Designing a minibinder against a Caldisericum exile methyltransferase

The surface covered by the binder is made mostly of beta strands near the C-terminal end of the target sequence, bordered by loops and part of a helix. The target is a methyltransferase from Caldisericum exile, possibly one domain of it, and the binder is a helical protein of 87 residues.

Target sequence: MRIVSGKFKGMEIISPPRNLELRPTSDRVREAIFDVIRFDITDKVFLDLFAGSGAVGIEAVSEGAKFVYFVENNKKAVDVIKKNIAKFGIREQCKILVRDVFKFLSDPQLEREVDFIFLDPPYKTHFASETLETLKNSSIVKKGSIIIAEHSEEEFLSEAYVGKVLLSKFKEKRYGKIVVSYFIRA

Starting binder: MRDSSARRLLYSNIDTEEDLEEALEEIEKIIRRLKEHGYSKNIVRFLERRFAEIKANLGDPEMRRDLRNLFFLAVIAEAEMEAERRR

This is the structural model for those sequences.
Amino acid sequence: MRIVSGKFKGMEIISPPRNLELRPTSDRVREAIFDVIRFDITDKVFLDLFAGSGAVGIEAVSEGAKFVYFVENNKKAVDVIKKNIAKFGIREQCKILVRDVFKFLSDPQLEREVDFIFLDPPYKTHFASETLETLKNSSIVKKGSIIIAEHSEEEFLSEAYVGKVLLSKFKEKRYGKIVVSYFIRA
Amino acid sequence: MRDSSARRLLYSNIDTEEDLEEALEEIEKIIRRLKEHGYSKNIVRFLERRFAEIKANLGDPEMRRDLRNLFFLAVIAEAEMEAERRR
């Protein structure tokens, strides 16, 4: 697994142990995601929910993001994120939040407003939809925030999530059995 | 809604070439009004960039769905802008 673009292009991302049930975003899918959001990621704040190895959040820094929050509660995965942060020399641009995603979203206490939110929960769950149902009422989603959900083709996401705010889908792309859905807060 | 064309298109699938042309015109008008009134820079930049991408790729069936979603977003943004102005 390698960084596909930006200042770290071609550098290897440390993989999680084989015994972890983590599904990393492929290099191709990650490239396609950043092709969509490259238009305004420079100097922005990125939140990597269900961070895993941190590959997506590290790619965001490579593309020019100012800061990345990683949310991950698996201790072995957190250790992998720490190793990658050290490898890329980006400790000052990152913060790891060792918490359950839904507990974090219920009371998010961040020092920075978030511009981009990525979520890639375990497949064969309803966690992508449940996360969007939570985000539509969360204070961390400001007007203009972009939310990117990587999910199984078997999990169907609504065109809109209506809560305290409106999350409106503006793009959806299929990559085999994987779908990436893109939302903006209006 | 600002006029009856926008209201009609909001409830349609934008299936005909006439509906497509009308939707493109309405989106462009909405973006211009949002920009002139200083509505959220993040939303305006997003709408402008996404609109340009969709226009460049109208032969792609997925872009027709994306156009409908963009139109919905533009209409909602303008409605919010108008509500803010009345306060």

All structures and outcomes here are computed predictions, not laboratory measurements. Each step mutates the working design, the best one so far, and is compared with it. The starting binder has no reliably predicted position on the target.

The first step, R50K/F72Y, scores below the starting design. It swaps one positive side chain for another on binder helix 3 and adds a hydroxyl to a ring on helix 4. Neither design settles into a dependable pose, so contacts cannot explain the drop.

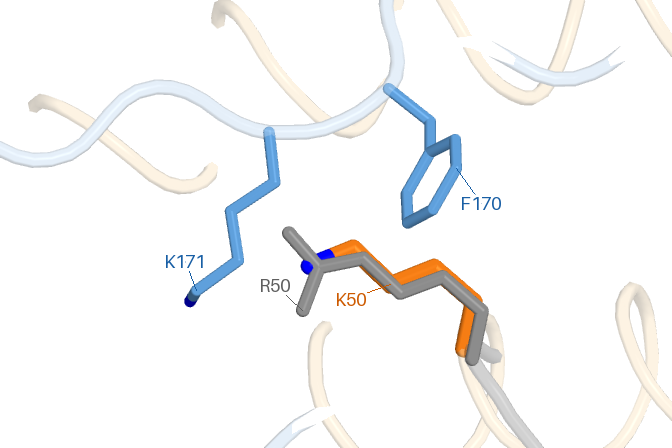
R50K near target F170 and K171, with the old side chain in gray, the new one in orange and the target's residues in blue. Here and below, any dashes link polar atoms that lie close in one sampled model; the text follows the consensus of the predictions, so the two can differ.

R50D also scores below the starting design. Reversing the charge with a short side chain leaves the binder's placement just as uncertain, and both steps are discarded.

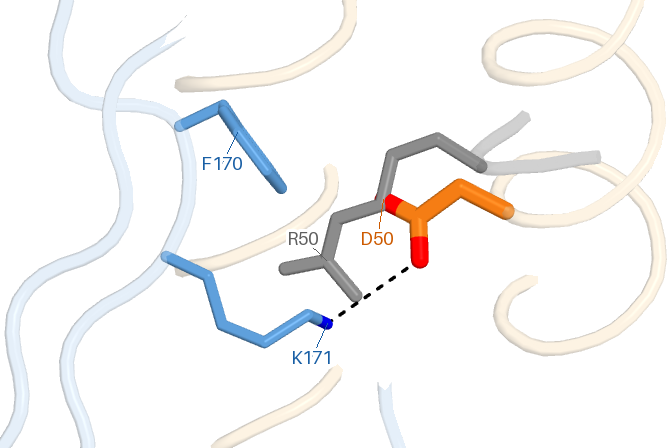
R50D near target F170 and K171.

F46V, on helix 3, scores above the start and becomes the working design. The binder now has a credible pose, with V46 resting against target F170 and I184. The small valine may fit this hydrophobic patch where a phenyl ring is too bulky, though there is no trustworthy earlier pose to compare.

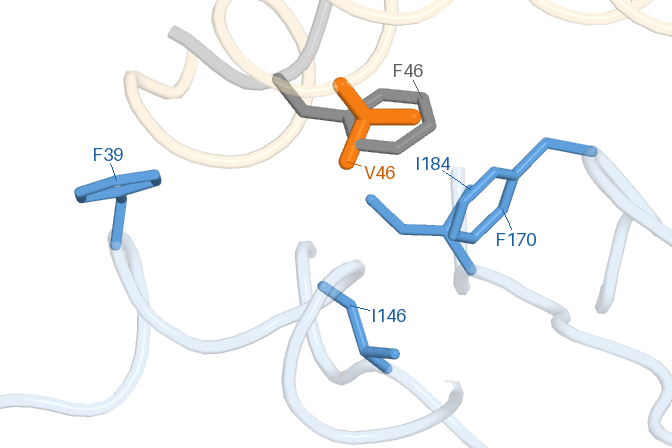
F46V with target F39, I146, F170 and I184.

N69Y, on helix 4, scores above the working design and is kept. The asparagine hydrogen-bonds to target E159, whereas the tyrosine lies against target E159, K169 and F170 and hydrogen-bonds to E172. Nearby, binder E62 gains a salt bridge to target K173 and binder R65 a hydrogen bond to the backbone of target E172, while binder S40 leaves target K143. The broad ring probably helps by covering more of the strand surface.

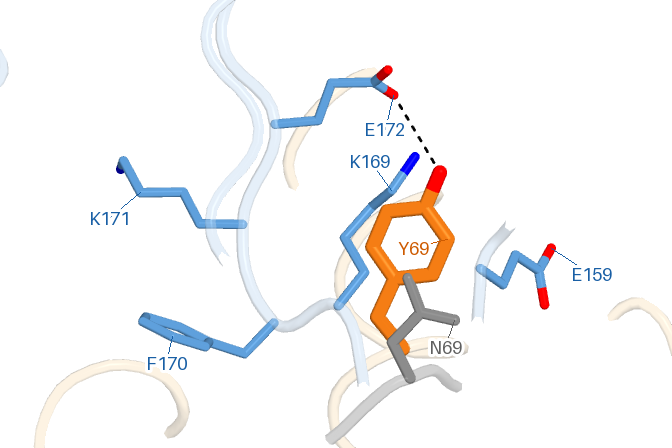
N69Y with target E159 and K169 through E172.

S12E/G38P scores far below the working design. Both positions lie in binder loops without lasting target contact, yet the pose becomes unreliable. Proline may forbid a backbone shape that glycine allows, but the contacts offer no explanation and neither mutation is tested alone.

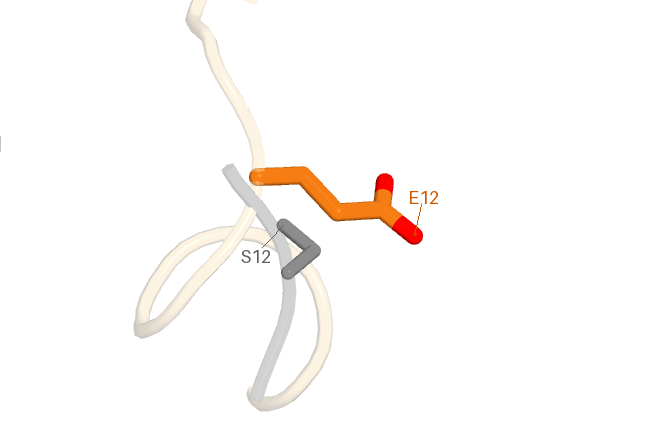
S12E, with no target residue close enough to draw.

R65G/E84D scores far below the working design as well, again without a dependable pose. Before the change, binder R65 meets target E172 through a salt bridge, packing and a backbone hydrogen bond, and binder E84 pairs with target K143. Glycine removes a side chain and tends to destabilize helices, and aspartate shortens the acid's reach, so either could contribute.

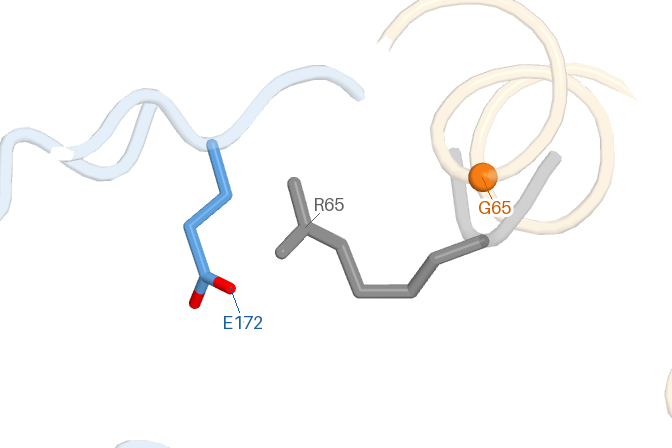
R65G with target E172.

With Y39D/Y69H, the design scores far below the working one. Binder loop residue 39 loses its faint contact with target K143. H69 packs against and hydrogen-bonds to target E159 but gives up K169, F170 and E172, and binder R65 loses its packing and backbone bond with target E172. The smaller ring's reduced coverage is a plausible cause, although Y39D may share the blame.

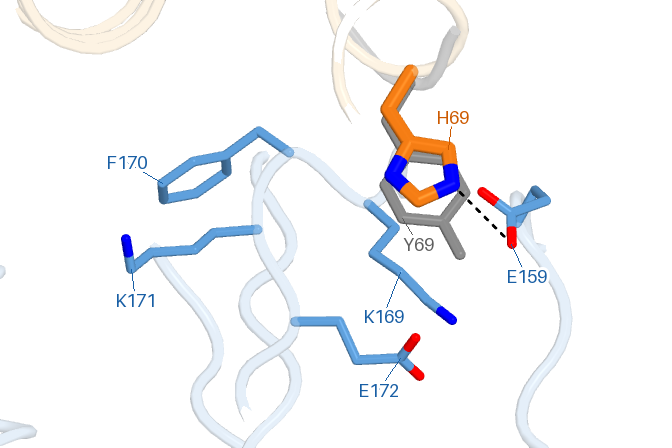
Y69H with target E159 and K169 through E172.

R50E scores above the working design and is carried forward. The arginine packs against target F170 and K171 and hydrogen-bonds to the F170 backbone, but puts a positive charge beside K171. Glutamate stays against F170 and turns that repulsion into a salt bridge. Binder S40 returns to target K143, and binder Y69 loses its hydrogen bond to target E172. Charge matching probably helps, but cannot be the whole story, since aspartate here lowered the starting design, which still had F46 and N69.

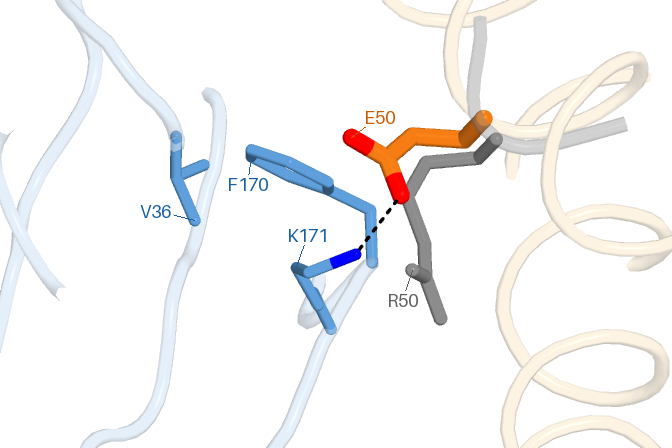
R50E with target V36, F170 and K171.

E50D/Y69F scores far below the working design. D50 keeps the salt bridge to target K171 but no longer lies against F170, while F69 covers the same target residues as the tyrosine. The visible loss suggests that position 50 needs glutamate's length as well as its charge, though a cost from removing the tyrosine hydroxyl cannot be excluded.

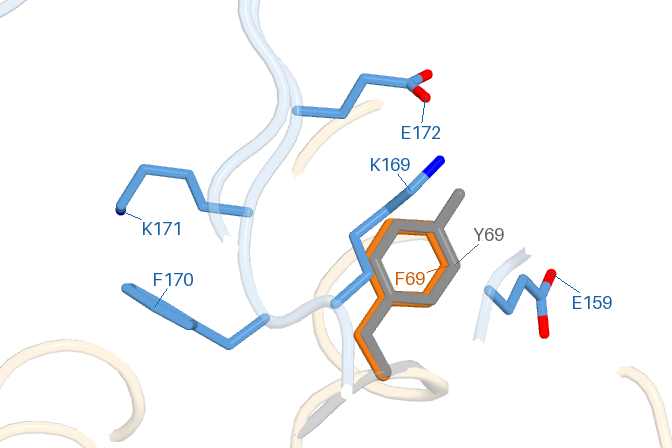
Y69F with target E159 and K169 through E172.

E62K, on helix 4, scores below the working design. The salt bridge to target K173 disappears, and the lysine finds no stable partner. Binder E53 pairs with K173 instead, while binder R45 loses its bridge to target D40. An acid appears to suit this position better because it faces a positive stretch of the target.

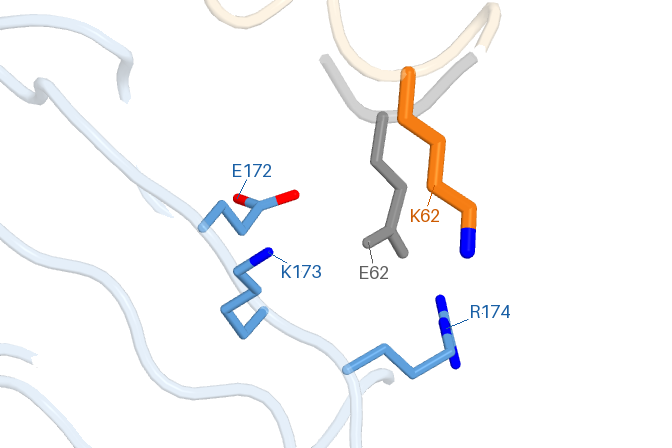
E62K with target E172, K173 and R174.

I76A/E80M, further along helix 4, scores above the working design and replaces it. Binder I76 packs against target L166, which the alanine only grazes. At position 80, a glutamate that hardly reaches target K143 gives way to a methionine lying against target L166 and A186, and binder F72 also comes to meet L166. The pair seems to rearrange the packing around this nonpolar patch, though the individual contributions are unknown.

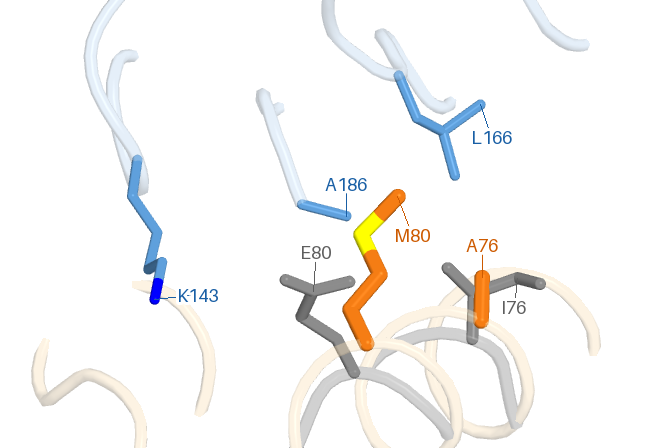
E80M and I76A with target K143, L166 and A186.

I43V/R65M scores about level with the working design and is not kept. On helix 3, valine retains target I184 but loses the isoleucine's contacts with K143 and A186. M65 abandons target E172, binder F72 leaves target L166, and binder D66 gains a salt bridge to target K173. That these losses cost so little suggests the R65 contacts are dispensable here, unless other changes offset them.

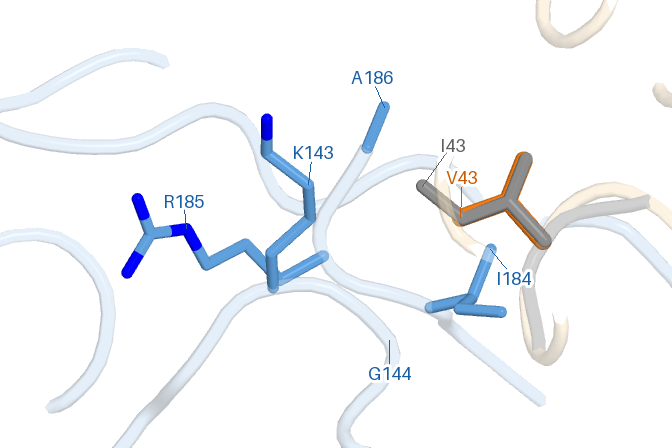
I43V with target K143, G144, I184, R185 and A186.

D66N/A77V, both on helix 4, scores above the working design and is adopted. N66 keeps the aspartate's packing against target K171 and adds a hydrogen bond to the E172 backbone, while V77 just brushes target A186, where alanine had no regular contact. Binder E62 now lies against target K173 and bonds to the R174 backbone, and binder Y39 hydrogen-bonds to target K143. Binder S40 leaves K143, and binder R65 loses its packing and backbone bond with target E172. Unlike aspartate, asparagine can donate a hydrogen bond, which may suit the exposed strand backbone, but its effect is not isolated.

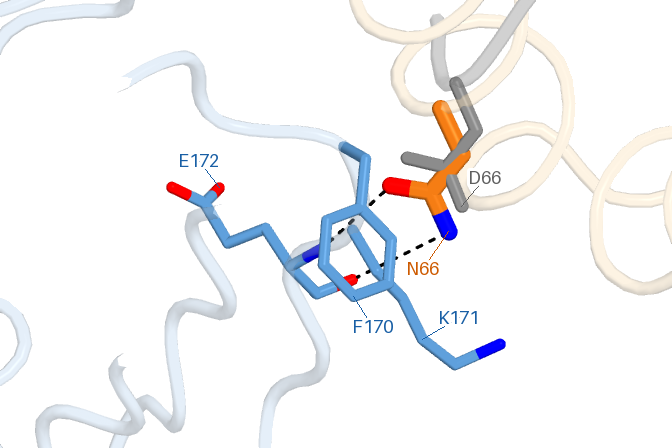
D66N with target F170, K171 and E172.

L10V scores about the same as the working design, which stays unchanged. Neither side chain at this helix 1 position makes sustained contact with the target, consistent with the lack of effect.

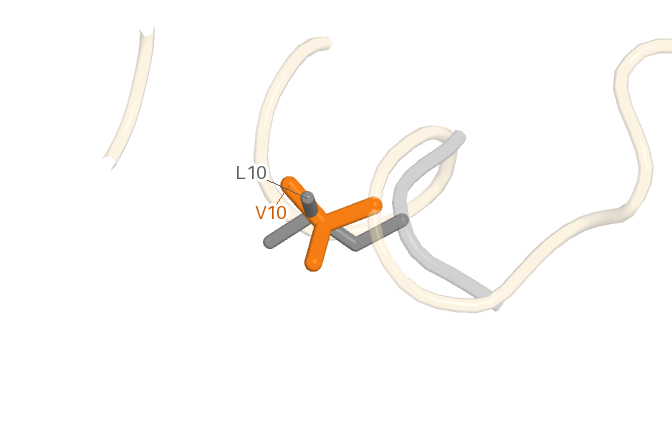
L10V, with no target residue close enough to draw.

R49E/F72L scores far below the working design and loses the reliable pose. Binder R49 forms a salt bridge with target D40, so glutamate would bring two acids together. Binder F72 rests on target A160, which leucine may cover less well. Either change, or both, could account for the fall.

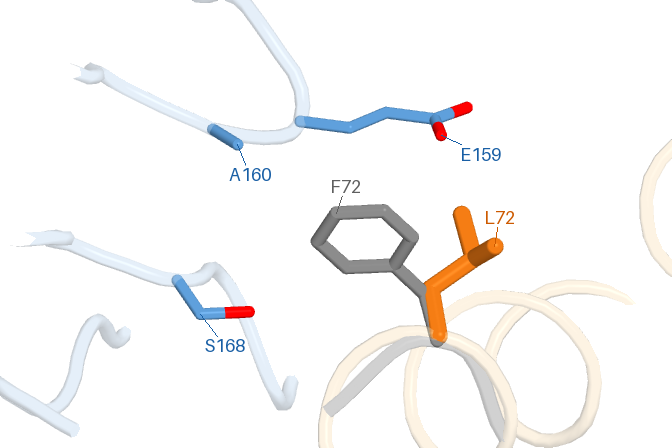
F72L laid onto the earlier design's pose, with target E159, A160 and S168.

The best design overall carries F46V/R50E/D66N/N69Y/I76A/A77V/E80M. It scores far above the start and has a confidently predicted interface.

Final binder: MRDSSARRLLYSNIDTEEDLEEALEEIEKIIRRLKEHGYSKNIVRVLEREFAEIKANLGDPEMRRNLRYLFFLAVAVEAMMEAERRR

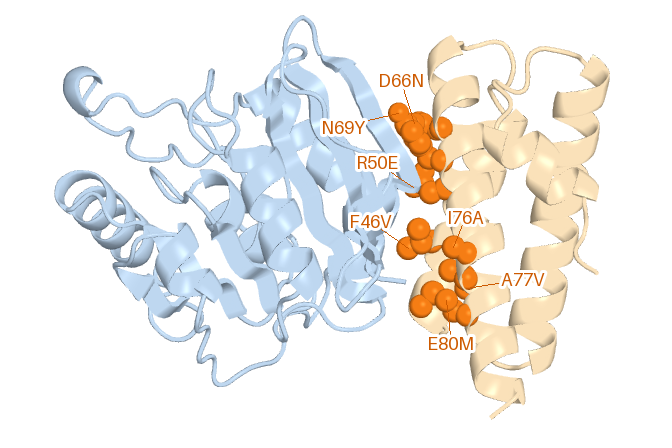
The whole final complex, with the target in pale blue, the binder in pale orange and side chains that differ from the start as orange spheres.

The predictions favor two binder helices that cover the target's nonpolar patches and match the charges around them. The clearest preferences, each shown by a single mutation, are a small hydrophobic valine at binder 46 against target F170 and I184, a broad tyrosine at 69 across target E159, K169 and F170, a glutamate at 50 reaching both target F170 and K171, and an acid rather than a lysine at 62 beside target K173.

With less direct support, they favor asparagine at binder 66 for the target E172 backbone, and methionine at 80 near target A186 together with alanine at 76. Binder F72 on target A160 and L73 on target I184 extend the packing. Around the rim, binder R45 and R49 pair with target D40, binder E53 with target K171, binder R68 with target E159, and binder E84 with target K143.

The predictions argue against a bulky ring at binder 46, aspartate at 50, and positive charges facing target K171 or K173. Histidine at 69, proline at 38, glycine at 65 and an acid at 49 also warrant caution, though each appears only in a double mutation that scores far lower.